Q: What is the target?

A: An acetyltransferase of the GNAT family, from Bacteroidota, possibly one domain of a larger protein.

Q: Where does the 64-residue minibinder sit on it? Here are the sequences.

Target: MNTREFNVQHTSETEWEEIIGLFDLAMQLDGKNGYKVWNYIDEDGLRNDIRSKKQYKIVQHGDIVCLFSIQYADPHIWKEREQGDALYLHRIVVNPKFKGQKHFEKVLRWAREHAQESGFKFIRMDTWADNDRIINYYKSFGFDFIGNHTTGSEAELPIQNRNLKVALLQLPLTAT

Starting binder: MDEIYRELLDPDMDDLEFARLLRRYKERAKERGDDENLKSIARYLIYRHYYGPRGSRYYYNFFF

Here is the predicted structure of the unmutated complex.
Amino acid sequence: MNTREFNVQHTSETEWEEIIGLFDLAMQLDGKNGYKVWNYIDEDGLRNDIRSKKQYKIVQHGDIVCLFSIQYADPHIWKEREQGDALYLHRIVVNPKFKGQKHFEKVLRWAREHAQESGFKFIRMDTWADNDRIINYYKSFGFDFIGNHTTGSEAELPIQNRNLKVALLQLPLTAT
Amino acid sequence: MDEIYRELLDPDMDDLEFARLLRRYKERAKERGDDENLKSIARYLIYRHYYGPRGSRYYYNFFF
């Protein structure tokens, strides 16, 4: 149990080419398999997350197997539900060389520990509303489907995040 | 003016510290029975902290 074969670490700016390459490869392969993908990568946002220590990698035997980001607020999507009591997971990218190894389980294990240490009541995420497979996959970890949301066209939203229909998913954390 | 409210206006506060302090602010307001408009106040402070002139992030973070 306590012997881990993987480590969760911050990314660094010196890893930029490797990180952006993983995003590009994952998007390319998902598009070829008929999955909805992002229109492009918001590089400025990604760089900001790296600098502010909100962009993470999962390393297993010296290889990056998964990338993910966190945030502590998402008021434009979660609206009145945003009360400063949730940890948000974003930009979960599996390294295609290591697919099929349940990397989300590793992300969630880390996220539960971090959220509990920080006093959060929820872990939240969103995904494409028309991807029932991924929605059901997340629900299998205990996430509740809260509903759908269609993002607006506000200038504050990155252009790739405008006019999207997403499913809102929330995992309640128990006080122990 | 509430000292915690004043601290929550600090433009240089770390995001995690902000989240923890906001929770404390909300807890104290409820304990005093002074929680009228608390949800609106909390949302204002969240928007100001993250998206104000010196905000720590913008919507450029994806929800994937």

A: Binder helices 2 and 3 lie across a largely looped surface that includes target Y72, P75, Q83 and F120, with the binder's tail reaching beyond. All structures and binding outcomes here come from computation, not from experiments.

Q: The first mutant combines R23→Q in helix 2 and R43→Q in helix 3. How does it do?

A: It scores above the start and becomes the parent. Binder residue 23 moves its backbone hydrogen bond from target S118 to G84, while binder R20 picks up S118. Residue 43, which rested against target E80, now also bonds to the backbone of K79 and E80. Glutamine's amide suits exposed backbone, though neither mutation can be credited alone.

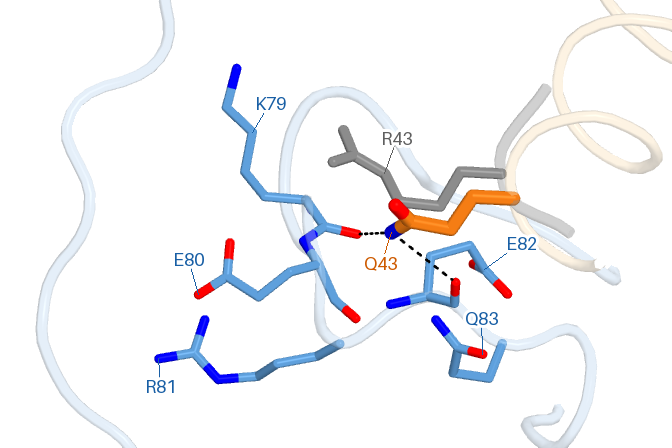
R43→Q beside target K79 to Q83, with the old side chain gray, the new one orange and target residues blue. In every panel, a dashed line is a polar contact in that particular model; the discussion ignores those that don't recur across predictions.

Q: What about L16→V and A19→L in helix 2, with F62→M in the tail?

A: That mutant scores far below the parent, with no reliable placement on the target. In the parent, L16 meets target Y72 and F120, A19 meets F120, and F62 has no stable partner. Reshaping the nonpolar pair may spoil its fit against those rings.

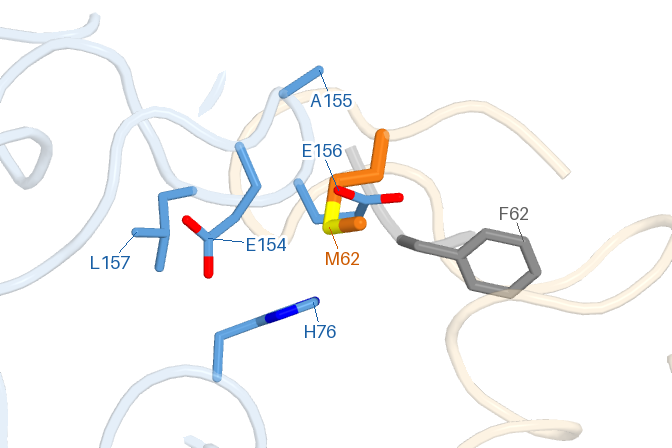
F62→M overlaid on the parent's pose, near target H76 and E154 to L157.

Q: And L16→F and L22→F in helix 2, with Y50→L in helix 3?

A: These are predicted to be strongly deleterious, and the docking is uncertain. L22 only grazed target Q83 and G84, and Y50 lay against A73. Two added rings could crowd the interface, but the cause isn't isolated.

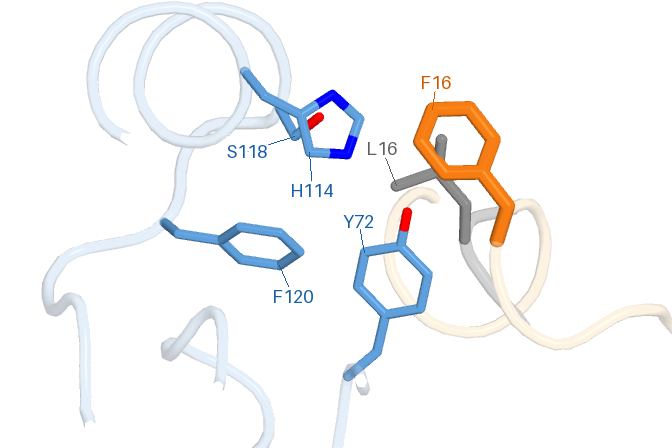
L16→F overlaid on the parent's pose, near target Y72, H114, S118 and F120.

Q: D15→L alone, in helix 2?

A: It is expected to hurt. Aspartate forms a salt bridge with target K54, whereas leucine only brushes K54, Q71 and Y72. The lost charge pair is the likely cost.

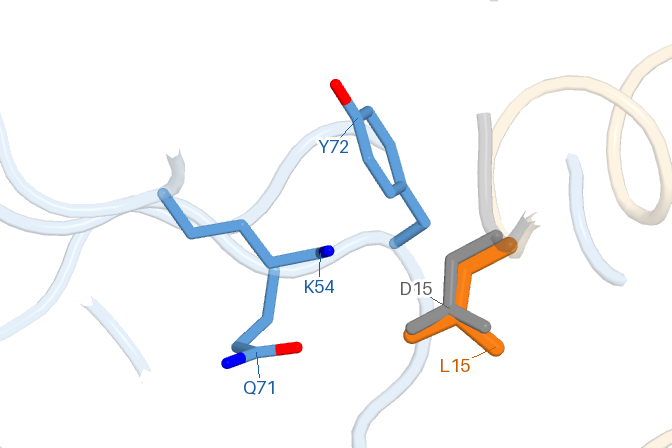
D15→L beside target K54, Q71 and Y72.

Q: A42→V, in helix 3?

A: Valine outperforms alanine in silico and is kept. Alanine scarcely reached target Q83, while valine nestles against it. Filling that gap apparently outweighs losing binder Q43's hydrogen bond to target E80.

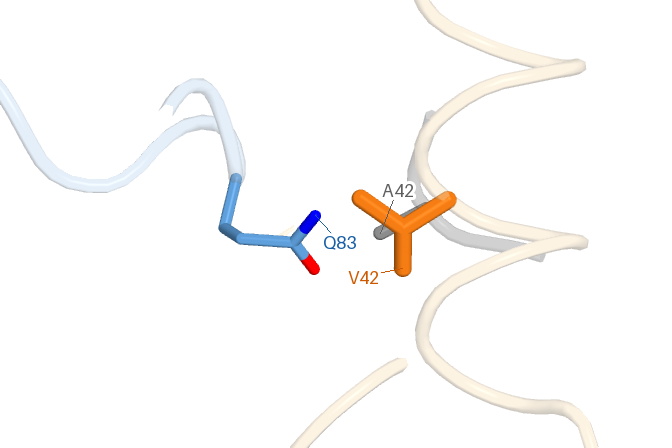
A42→V beside target Q83.

Q: K39→S and Q43→Y in helix 3, with Y59→F in the tail?

A: This mutant underperforms the parent in silico. Residue 39 loses most of its contact with target Q83. Y43 leans on P75 and K79 but gives up glutamine's bonds to the K79 and E82 backbone, a plausible cost. Residue 59 has no lasting contact either way.

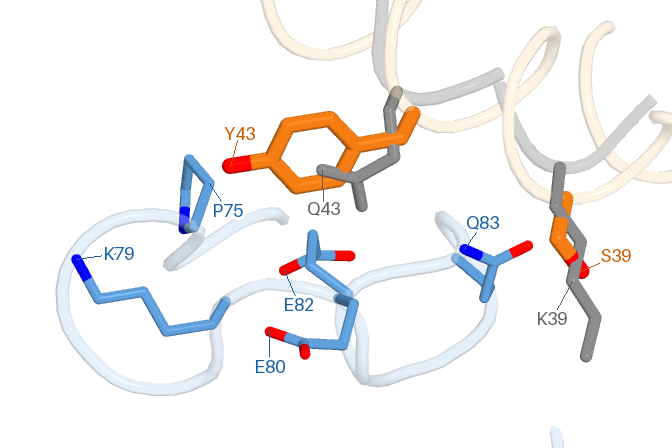
Q43→Y and K39→S near target P75, K79, E80, E82 and Q83.

Q: A19→L with R57→K in the tail?

A: The pair scores below the parent. Leucine reaches target Y72 and G84 as well as F120, but the binder shifts, and its L16 leaves F120 while R20 loses its bond to S118. Neither residue at 57 holds the target, so bulk at 19 may be displacing its neighbors.

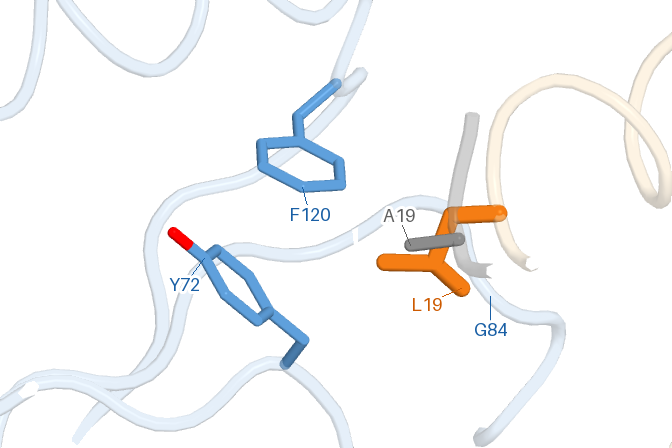
A19→L among target Y72, G84 and F120.

Q: L16→F with I46→V in helix 3 and F62→A?

A: Together they are expected to hurt badly. The pose shifts, and F16 lies against target H114 and E117 instead of Y72 and F120. V46 keeps E82 but loses Q83, and residue 62 loses a faint touch on D74. The ring may fit poorly where leucine sat, though it isn't tested alone.

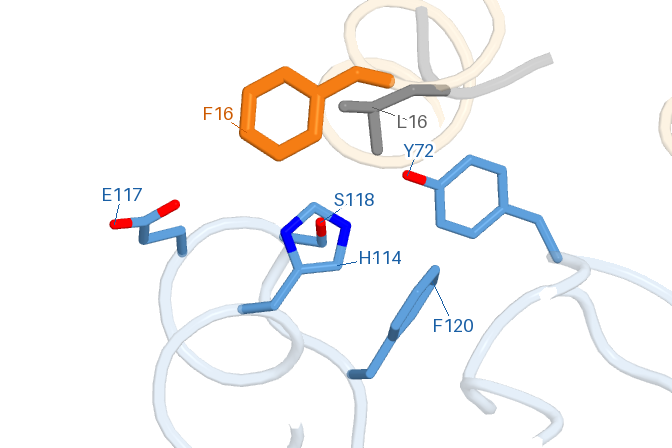
L16→F near target Y72, H114, E117, S118 and F120.

Q: K39→S with F62→L and F63→K in the tail?

A: The combination is predicted to be beneficial and becomes the parent. In a shifted pose, S39 hydrogen-bonds to target Q83, which lysine merely rested against. K63 pairs with target D42, replacing a ring that made only glancing contacts, and L62 has no steady partner. Binder S56 also gains a bond to target K54. These polar pairings may explain the gain, but K39→S appeared in a losing mutant too, so context seems to matter.

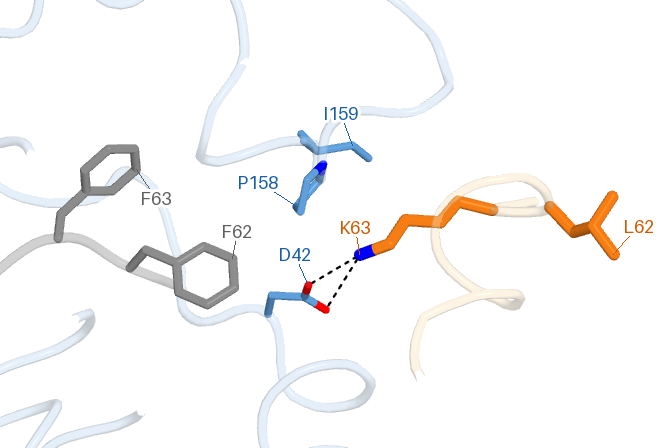
F63→K and F62→L near target D42, P158 and I159, with the old binder overlaid on the new pose.

Q: N61→S, also in the tail?

A: It is predicted to be neutral and isn't kept. Asparagine skims target A155 and E156, and serine skims only E156, so little seems at stake.

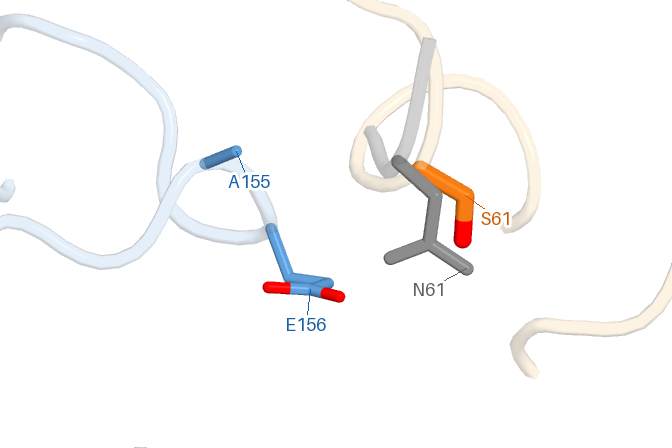
N61→S beside target A155 and E156.

Q: D14→E, in the loop before helix 2?

A: It scores level with the parent, which stays. Both side chains are acidic and neither engages the target. A new backbone bond from binder S56 to target N48 brings no evident gain.

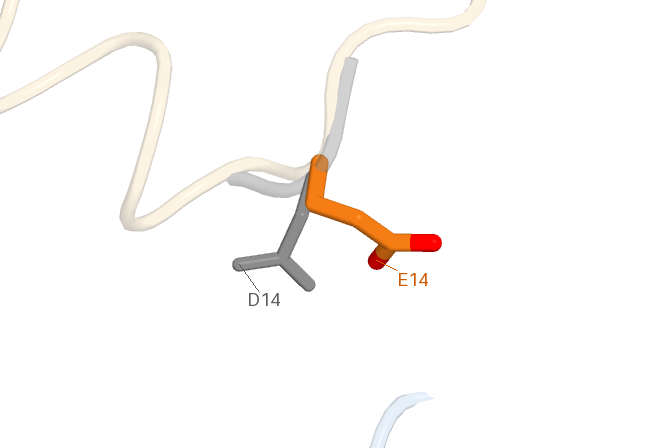
D14→E, with no target residue close enough to draw.

Q: D15→I, Y47→N in helix 3, and Y59→I?

A: This mutant scores far below the parent and has no trustworthy pose. It removes the salt bridge to target K54, the ring against P75 and H76, and a tyrosine that now lies along D44, G45 and N48, bonding to G45's backbone. Any of these losses could matter.

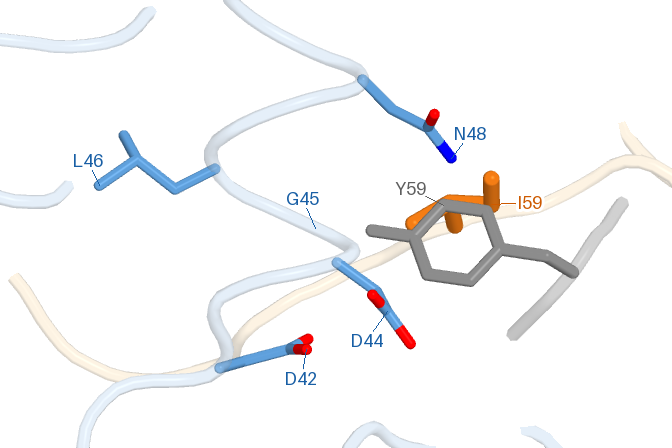
Y59→I overlaid on the parent's pose, near target D42, D44, G45, L46 and N48.

Q: Q23→I?

A: It is expected to help and is carried forward. By this stage glutamine hardly reaches target G84 and G119, while isoleucine settles against G119 and F120. A nonpolar side chain probably suits the flat surface of a glycine beside an aromatic ring.

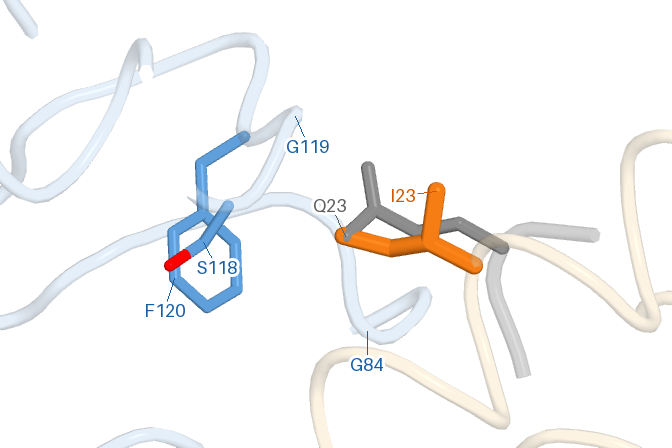
Q23→I near target G84, S118, G119 and F120.

Q: I23→L with Y50→L?

A: They underperform the parent in silico. L23 keeps target G119 and F120 and adds D85, but residue 50 leaves Y72 and A73 for P75. The pose shifts, binder Y51 loses P75, and binder R57 approaches the like-charged target K54. Losing the ring at 50 may be responsible, though the pair isn't separated.

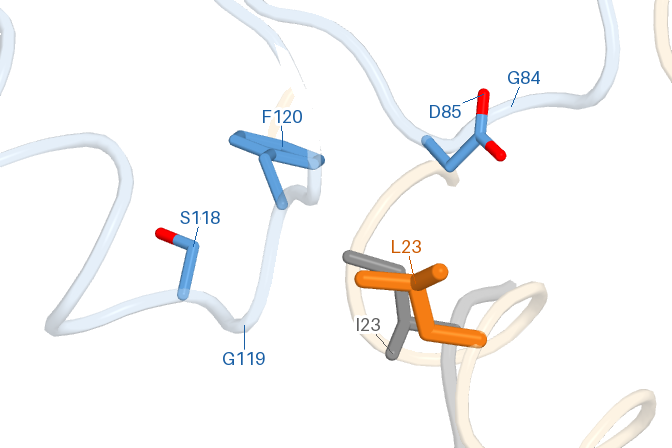
I23→L near target G84, D85, S118, G119 and F120.

Q: A19→S with I23→P?

A: These are predicted to be highly deleterious. Serine still meets target Y72 and F120, but puts a hydroxyl against their rings. Proline gives up G119 and F120, just grazing G84 and S118, and may distort helix 2. Binder L16 also loses target H114.

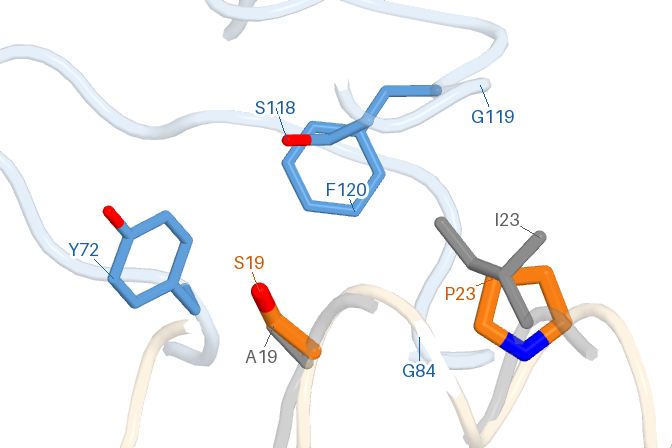
A19→S and I23→P near target Y72, G84, S118, G119 and F120.

Q: I23→T with R57→Y and F64→Y at the tail's tip?

A: The mutant scores below the parent. Threonine keeps target G119 but loses F120. Y57 retains arginine's contacts with Q71 and the A73 backbone and adds a bond to Q71, while Y64 newly reaches I159 and R162. Those additions apparently don't offset a smaller, more polar residue at 23.

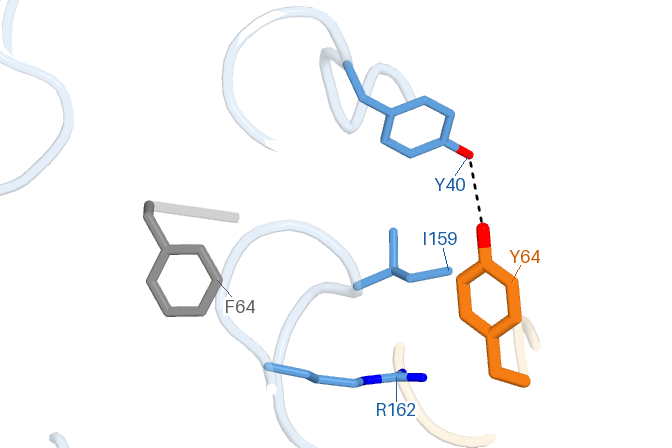
F64→Y near target Y40, I159 and R162, with the old binder overlaid on the new pose.

Q: I23→V?

A: Valine is predicted to be neutral, so isoleucine stays. It has threonine's shape without the hydroxyl and covers both target G119 and F120, suggesting that a branched nonpolar side chain is enough.

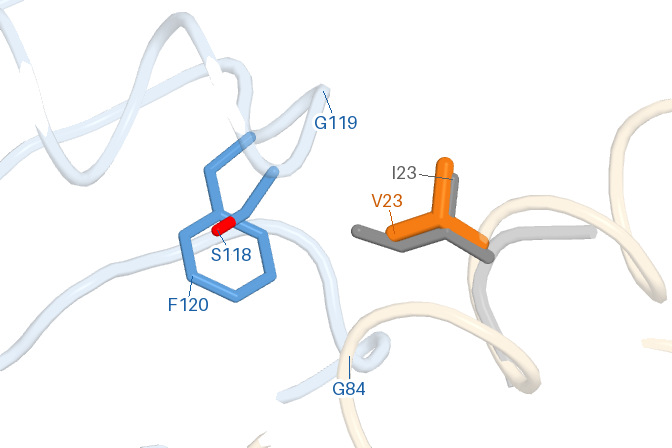
I23→V near target G84, S118, G119 and F120.

Q: Which design comes out best?

A: The one carrying R23→I, K39→S, A42→V, R43→Q, F62→L and F63→K. It scores far above the start, with a confidently predicted interface. In its model, binder L62 rests against target L157, and K63's salt bridge is no longer a steady contact.

Final binder: MDEIYRELLDPDMDDLEFARLLIRYKERAKERGDDENLSSIVQYLIYRHYYGPRGSRYYYNLKF

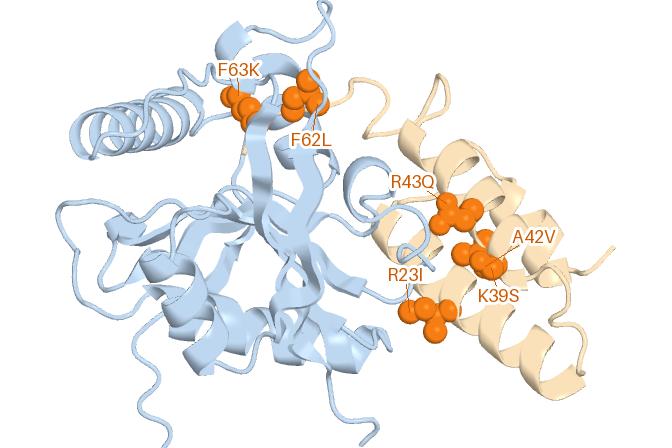
The final complex, with the target pale blue, the binder pale orange and side chains that differ from the start as orange spheres.

Q: What does this target want from a binder?

A: On helix 2, the predictions favor an acid at 15 for target K54, and a nonpolar face over Y72, G119 and F120: leucine at 16, alanine at 19, and isoleucine or valine at 23. Binder R20 and K26 add polar links to target S118, Q83 and D85.

On helix 3, they favor valine at 42 against target Q83. With less certainty, they also favor serine at 39 for Q83, glutamine at 43 for the K79 and E82 backbone, and tyrosines at 47, 50 and 51 along Y72 to H76.

Avoid losing the charge at 15. Resizing 16, enlarging 19, putting proline or threonine at 23, and removing the rings at 47 or 50 also look unfavorable, though each appears only in combinations. Conservative changes at 14 and 61 are expected to matter little.